User: A phenylalanine on a helix of my target sits among several of the binder's side chains. The target is ArsD, an arsenite efflux metallochaperone from Bacillota, and the binder is a 65-residue minibinder.

Target: MTTNISSSKQAERPRVQIYDPPMCCPTGLCGPTVDPVLLDIHEAVITLKAEGITVERYMLNSQPYAFFANPEVMKLVREKQMAALPITVVDGRIVKTGAYPTLEELRRELNISQETT

Starting binder: NEEEEEEEVFAREELEGAEALIRLIMEQFDSVEEVYRFIRRHFGGDPRKYRLFLRAFRRVIRRLQ

Predicted complex (target, then binder):
């Protein structure tokens, strides 16, 4: 009776989706020194999640299917290869490429999507 | 080229997308065999996508020769 439940849980896309380049450690804390760029985005994600905003991160080396499933992400990957990554999507819109957003940028883009609806 | 089976039709964007992902994935690995294992691991459960990515990888390899 347990096998049928998993297919009915595919419902909602997260409000924020971050497509990471292939990397060993997305937090910035796994090497001998702190990587402040990765730490900053990690902390921004934690902050948004604490506020009830759904955020997922996908690494190309772990979830390549998530990349392939998004045609707009794939368009950028075709055009720019590694220079396209990371890619940030807010409510289905690509809002930043080639670098991570700040928390302020994420908040602004989340607010824009609310007002456009 | 001996293609005895039906020529599978993939959308141009789909094939080009798979090739683009393969090029990025190849930078992660040290051997062709690791890339084949990666494709099987993540796409092997979807036969059409699996064949798509195998074709894409062959096309990428061919261009490197």
């Amino acid at each position: 009776m347990t096998t049928n439940i998993s297919s009915s849980k595919q419902a909602e896309r997260p409000r924020v989706q971050i497509y990471d380049p292939p990397m060993c450690c997305p937090t910035g804390l796994c090497g001998p020194t702190v990587d402040p760029v990765l730490l900053d985005i990690h902390e921004a994600v934690i902050t948004l999640k604490a506020e009830g905003i759904t955020v997922e991160r996908y690494m190309l080396n772990s979830q390549p299917y998530a990349f392939f499933a998004n045609p707009e992400v794939m368009k950028l990957v075709r055009e720019k290869q590694m220079a396209a990554l990371p890619i940030t999507v807010v409510d289905g819109r690509i809002v930043k490429t080639g670098a991570y957003p700040t928390l302020e940028e994420l908040r602004r883009e989340l607010n824009i999507s609310q007002e456009t609806t | 080229n001996e293609e005895e089976e039906e020529e599978e039709v993939f959308a141009r964007e789909e094939l080009e997308g798979a090739e683009a992902l393969i090029r990025l994935i190849m930078e992660q690995f040290d051997s062709v065999e690791e890339v084949y294992r990666f494709i099987r691991r993540h796409f092997g459960g979807d036969p059409r996508k699996y064949r798509l990515f195998l074709r894409a990888f062959r096309r990428v390899i061919r261009r490197l020769q």

How do they meet?

Reply: That phenylalanine is the target's F68, which lies against binder helices 1 and 3. Helix 1 also reaches the target's L60, M74 and R78, while helix 2 covers the stretch from N61 to Y65. None of these binders has been made or assayed, so all structures and outcomes are computed.

User: What does K49L do in binder helix 3?

Reply: By the model, this mutant is far more likely to bind, and it becomes the working design. Lysine and leucine both rest against the target's Y65 and F68. With the partners unchanged, the gain probably comes from giving those rings an uncharged, nonpolar neighbor.

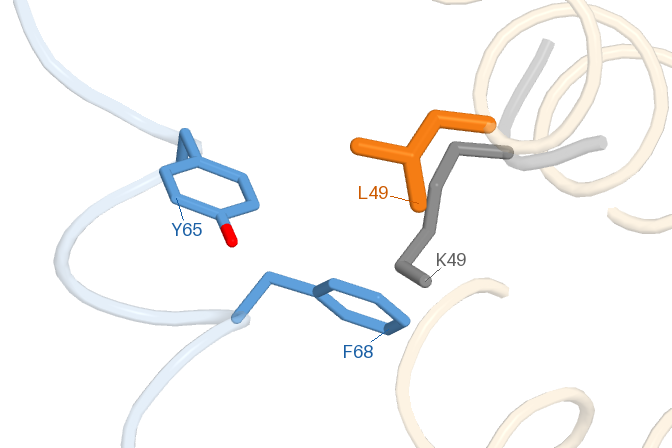
K49L beside target Y65 and F68, with the old side chain gray, the new one orange and the target's residues blue. Dashes in these pictures mark polar contacts in a single prediction; some don't hold up in repeat predictions, and the text doesn't count them.

User: And F43A, in helix 2?

Reply: Binding becomes far less likely in the model, so F43 stays. Its ring covers target P64 and Y65, whereas alanine makes no lasting contact. Binder H42 gains a hydrogen bond to the target's S62 backbone, apparently too little compensation.

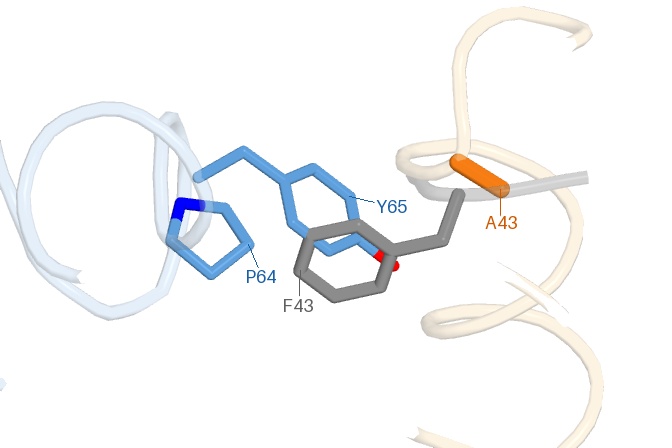
F43A near target P64 and Y65.

User: What about E16W in helix 1 together with F43V?

Reply: The pair is predicted to be much less likely to bind and is dropped. Before, E16 forms a salt bridge with target R78, and F43 touches target P64 and Y65. Afterward the binder cannot be placed reliably, and neither swap can be blamed alone.

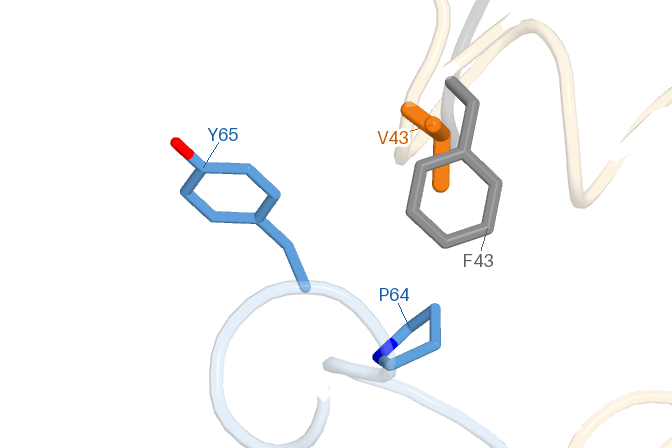
F43V near target P64 and Y65.

User: How does A20R fare in helix 1?

Reply: The model makes it far less likely to bind, so alanine remains. A20 sits against target R78, and the mutant has no dependable bound arrangement. A long, positive side chain may both crowd and repel that arginine.

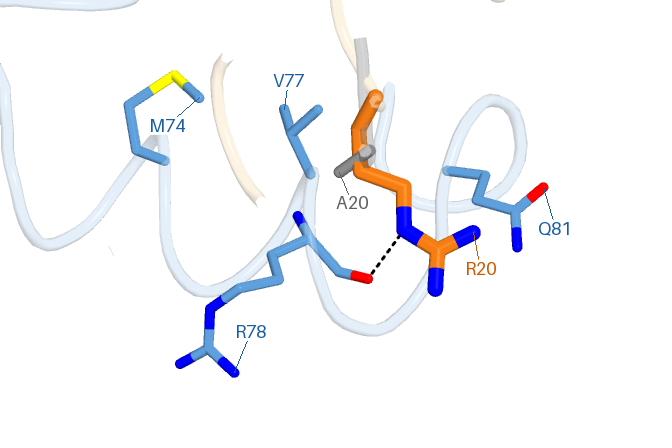
A20R among target M74, V77, R78 and Q81.

User: Suppose helix 2 takes F38V and H42Y?

Reply: That mutant is much less likely to bind, by the model, and is set aside. F38 normally meets target N61 and P64, and H42 meets target S62 and P64. With one shrunk and the other enlarged, the binder's placement is uncertain, and their effects cannot be separated.

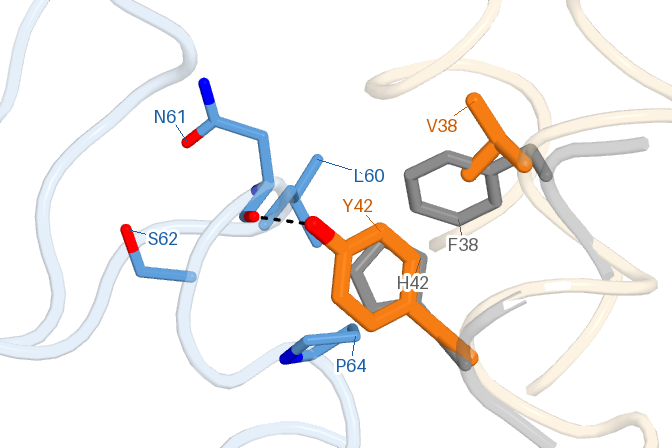
F38V and H42Y by target L60, N61, S62 and P64.

User: What about E16A with F38W?

Reply: Together they make binding more likely in the model, and both enter the working design. Alanine gives up the salt bridge to target R78. Tryptophan keeps contact with target N61 and P64, adds L60, and hydrogen-bonds to the backbone of L60 and N61. Binder H42 also gains a bond to that N61 backbone. A better fit along this loop is a plausible cause, though this mutant does not isolate either swap.

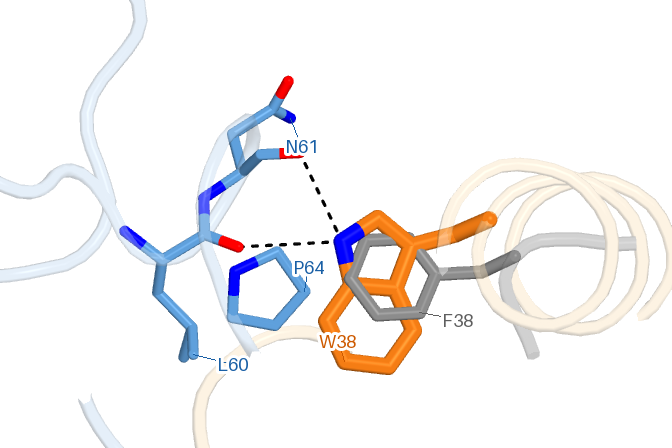
F38W by target L60, N61 and P64.

User: And L52F, in helix 3?

Reply: It is less likely to bind, the model says, so leucine is kept. Either residue touches target F68, but binder E14 loses F68 and binder A20 loses target R78. The bulkier ring may nudge helix 1 out of position.

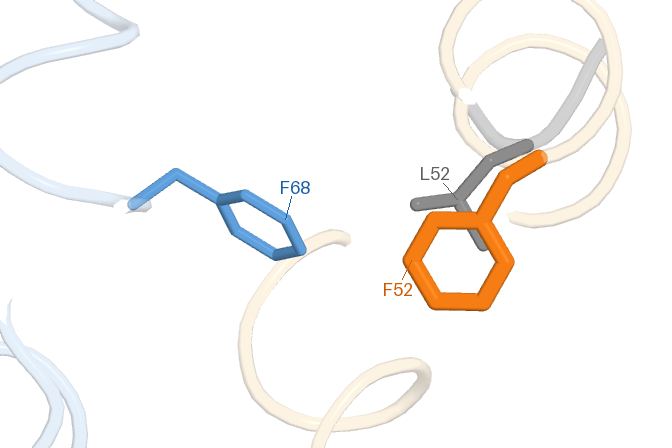
L52F next to target F68.

User: What happens with W38G?

Reply: The predicted chance of binding falls sharply, and W38 stays. Glycine has no side chain to replace tryptophan's contacts with target L60, N61 and P64, and no convincing complex emerges. It may also loosen helix 2.

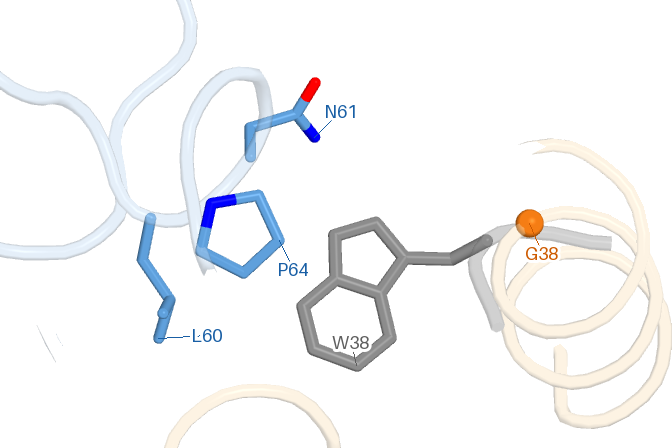
W38G laid onto the earlier design's pose, with target L60, N61 and P64.

User: And W38H?

Reply: This mutant too is far less likely to bind in the model and is discarded. Its position on the target is unresolved. Histidine is aromatic and can donate a hydrogen bond, but is perhaps too small to span target L60, N61 and P64 as tryptophan does.

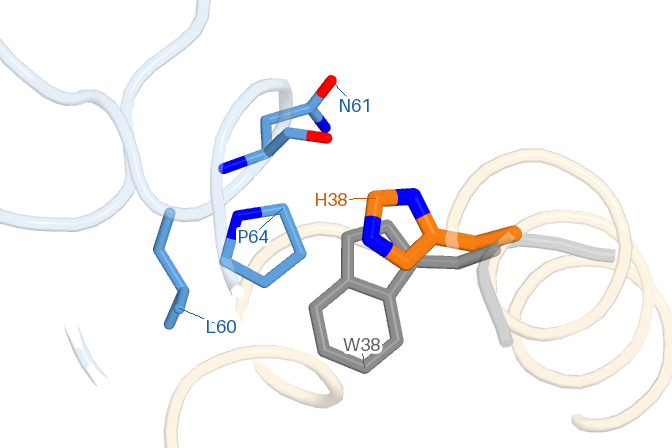
W38H laid onto the earlier design's pose, with target L60, N61 and P64.

User: What does L21E do in helix 1?

Reply: It leaves the binder much less likely to bind, by the model, so L21 remains. Leucine nestles among target L60, F67, F68 and M74, while glutamate retains only L60. Binder W38 also loses its hold on L60. Burying a charge in this oily patch is probably costly.

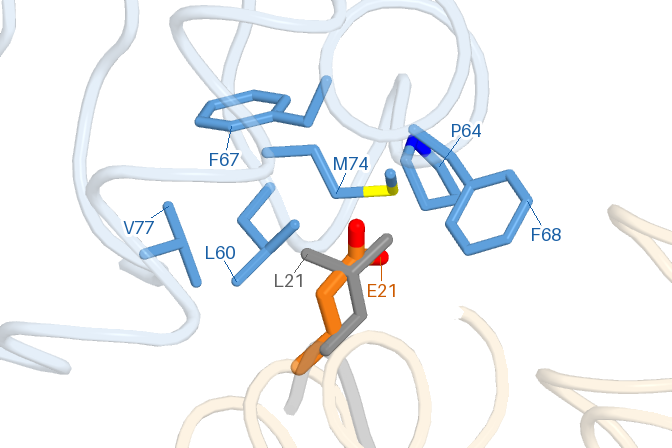
L21E amid target L60, F67, F68 and M74.

User: How about L21F?

Reply: Again the model finds binding far less likely, and leucine stays. Its contacts in that patch give way to a complex too uncertain to read. Phenylalanine is nonpolar too, which suggests that size and shape also matter here.

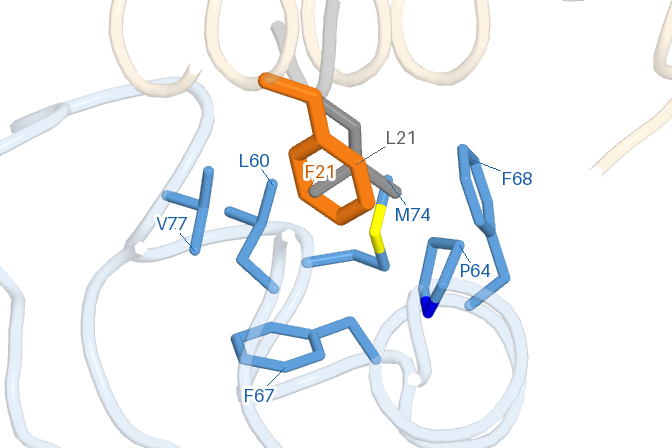
L21F amid target L60, F67, F68 and M74.

User: What of E14P and L24E, both in helix 1?

Reply: This mutant is computed to be far less likely to bind, so neither is kept. Proline only grazes target F68, which E14 leans on. The new glutamate keeps leucine's contacts with target L60, Q81 and M82 and bonds to the M82 backbone, but binder W38 lets go of L60. Helix distortion by proline, a poorly placed charge, or both could be responsible.

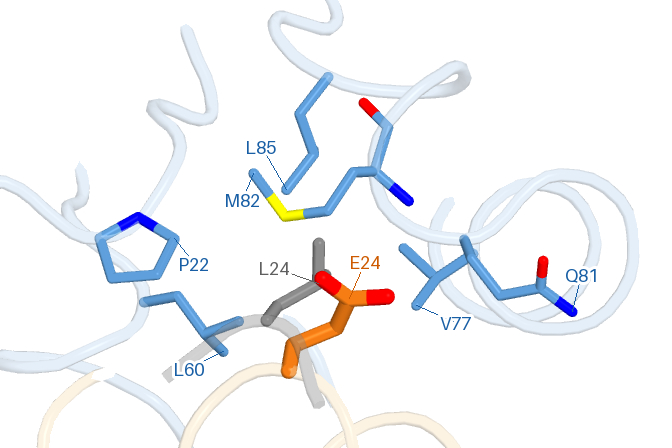
L24E near target L60, Q81 and M82.

User: And G17S, in the same helix?

Reply: The model rates it more likely to bind, and it joins the working design. Glycine hardly reaches target F68, M74 and R78, whereas serine touches the first two and hydrogen-bonds to R78. Binder E13 gains a salt bridge with R78 and binder R23 a hydrogen bond to target Q81, though binder L21 loses target L60. Serine seems to fill a small gap while offering arginine a polar partner.

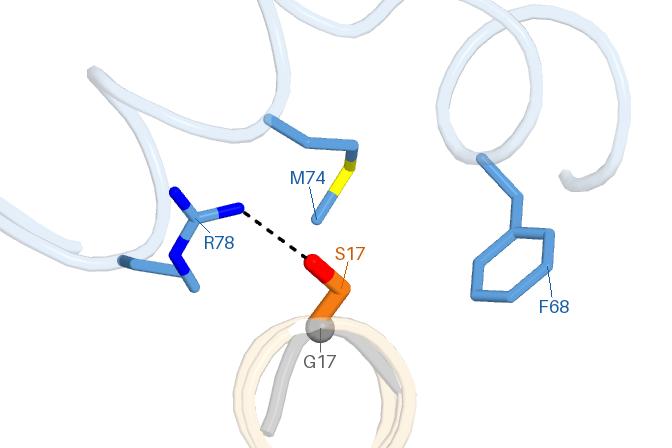
G17S beside target F68, M74 and R78.

User: What does A20N do?

Reply: Binding is predicted to be much less likely, so A20 stays. Alanine contacts target V77 and R78, but asparagine keeps only R78. The hydrogen bonds from binder S17 to target R78 and binder R23 to target Q81 disappear. A polar amide may fit this snug spot poorly.

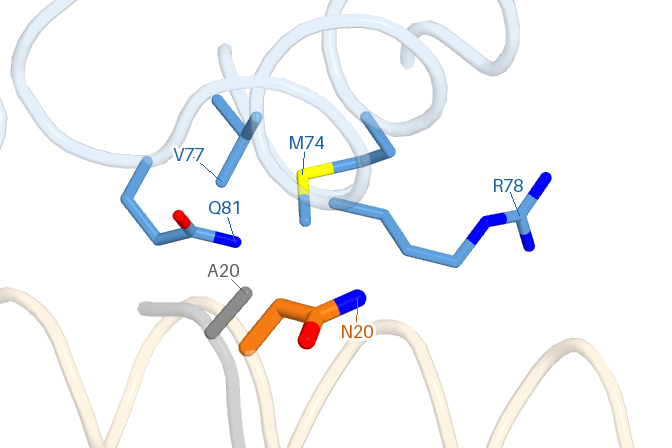
A20N among target M74, V77, R78 and Q81.

User: And A20V?

Reply: It is about as likely to bind as the working design, by the model, and is not adopted. Valine preserves the contacts with target V77 and R78. Binder L21 regains target L60, while binder R23 loses its bond to target Q81. Small nonpolar residues appear to suit this position.

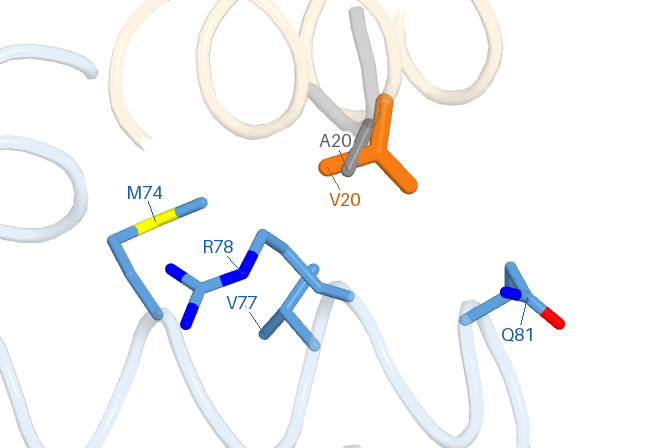
A20V among target M74, V77, R78 and Q81.

User: How does L24Y fare?

Reply: In the model it is less likely to bind, and L24 remains. Tyrosine retains target P22, L60, Q81 and M82, adds L85, and hydrogen-bonds to the backbone of Q81, A84 and L85. However, binder A20 loses target R78, binder Q28 loses target M23, and binder W38 loses its bond to target L60. The local gains seem to cost fit elsewhere.

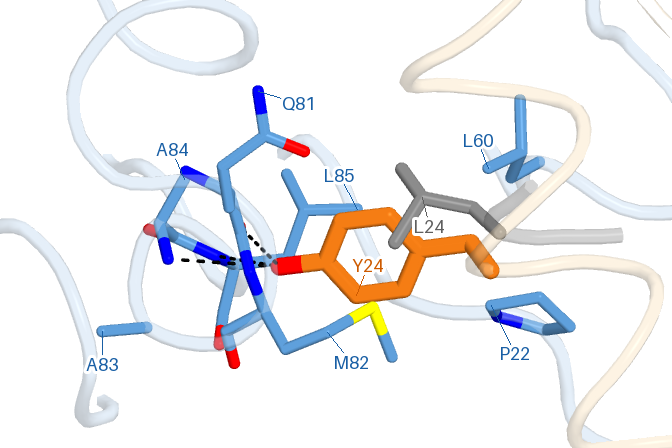
L24Y near target P22, L60, Q81, M82, A84 and L85.

User: What about A16E, restoring the original residue?

Reply: The modelled likelihood of binding is essentially unchanged, so A16 stays. Both residues merely brush target R78, and the earlier salt bridge does not return. This suggests that F38W supplied the gain when paired with E16A, although S17 is now present too.

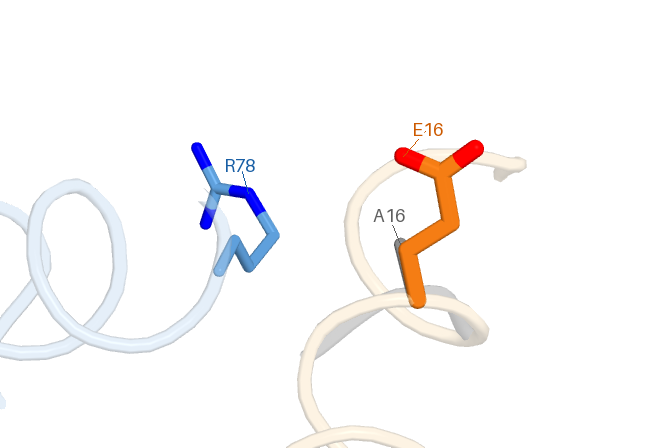
A16E next to target R78.

User: And S17E?

Reply: That swap makes binding far less likely, by the model, and serine is kept. Glutamate touches target F68, M74 and R78, but lacks serine's hydrogen bond and forms no salt bridge. Binder A20 loses target V77, and binder R23 its bond to target Q81. The space may be too tight for a long, charged residue.

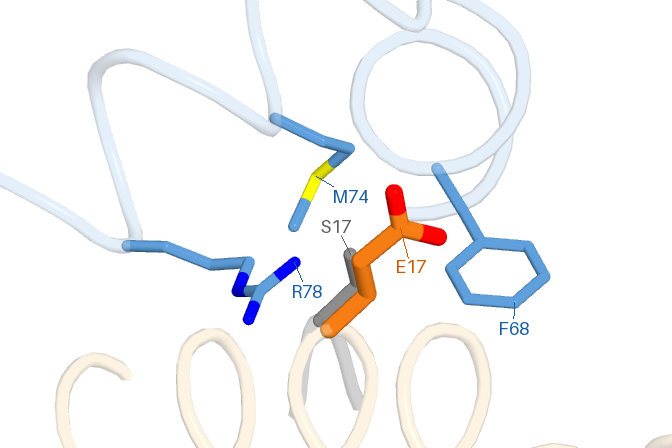
S17E beside target F68, M74 and R78.

User: What does H42T do in helix 2?

Reply: The mutant is much less likely to bind in the prediction, so H42 stays. Histidine bonds to the target's N61 backbone and touches S62 and P64, while threonine reaches only P64. Binder W38 also loses its bond to target L60. Threonine is probably too short to secure this loop.

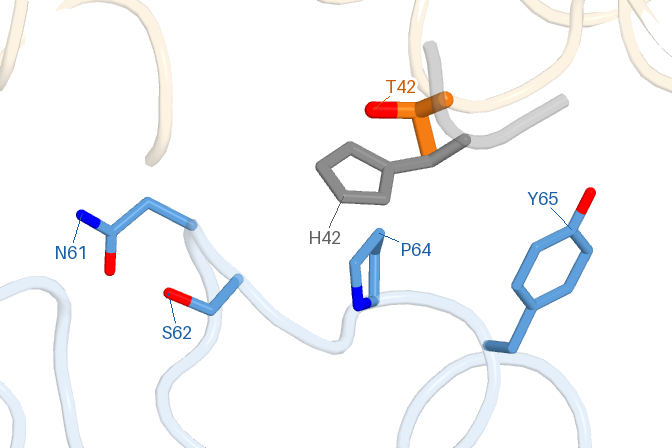
H42T by target N61, S62, P64 and Y65.

User: Which design comes out best, and what does this target want?

Reply: The best carries E16A, G17S, F38W and K49L. By the model it is far more likely to bind than the starting binder, and its interface is confidently predicted.

Final binder: NEEEEEEEVFAREELASAEALIRLIMEQFDSVEEVYRWIRRHFGGDPRLYRLFLRAFRRVIRRLQ

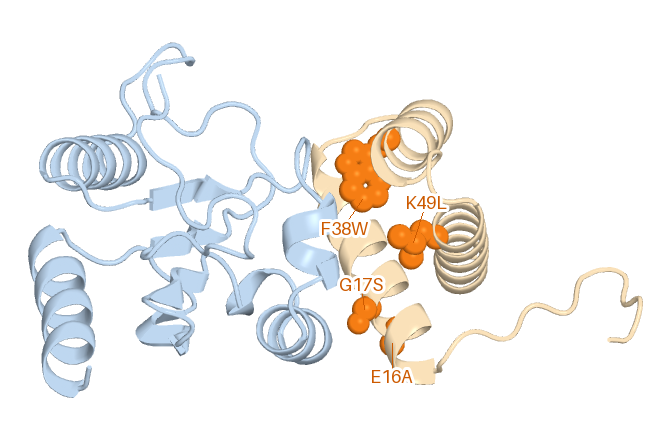
The whole final complex, with the target pale blue, the binder pale orange and side chains that differ from the start as orange spheres.

The predictions favor nonpolar cover around target F68, with leucines at binder positions 21, 49 and 52. Along target L60 to P64, they favor the binder's W38 and H42, which combine packing with hydrogen bonds to the target backbone, and the ring of its F43. Near target R78, small binder residues do best: serine at 17 and alanine or valine at 20, while 16 accepts alanine or glutamate. Leucine is preferred at binder position 24, facing target L60, Q81 and M82.

They argue against glutamate at binder positions 17 and 21, arginine or asparagine at 20, smaller side chains at 38, 42 and 43, and aromatic replacements for the leucines at 21, 24 and 52, even where a ring adds contacts of its own.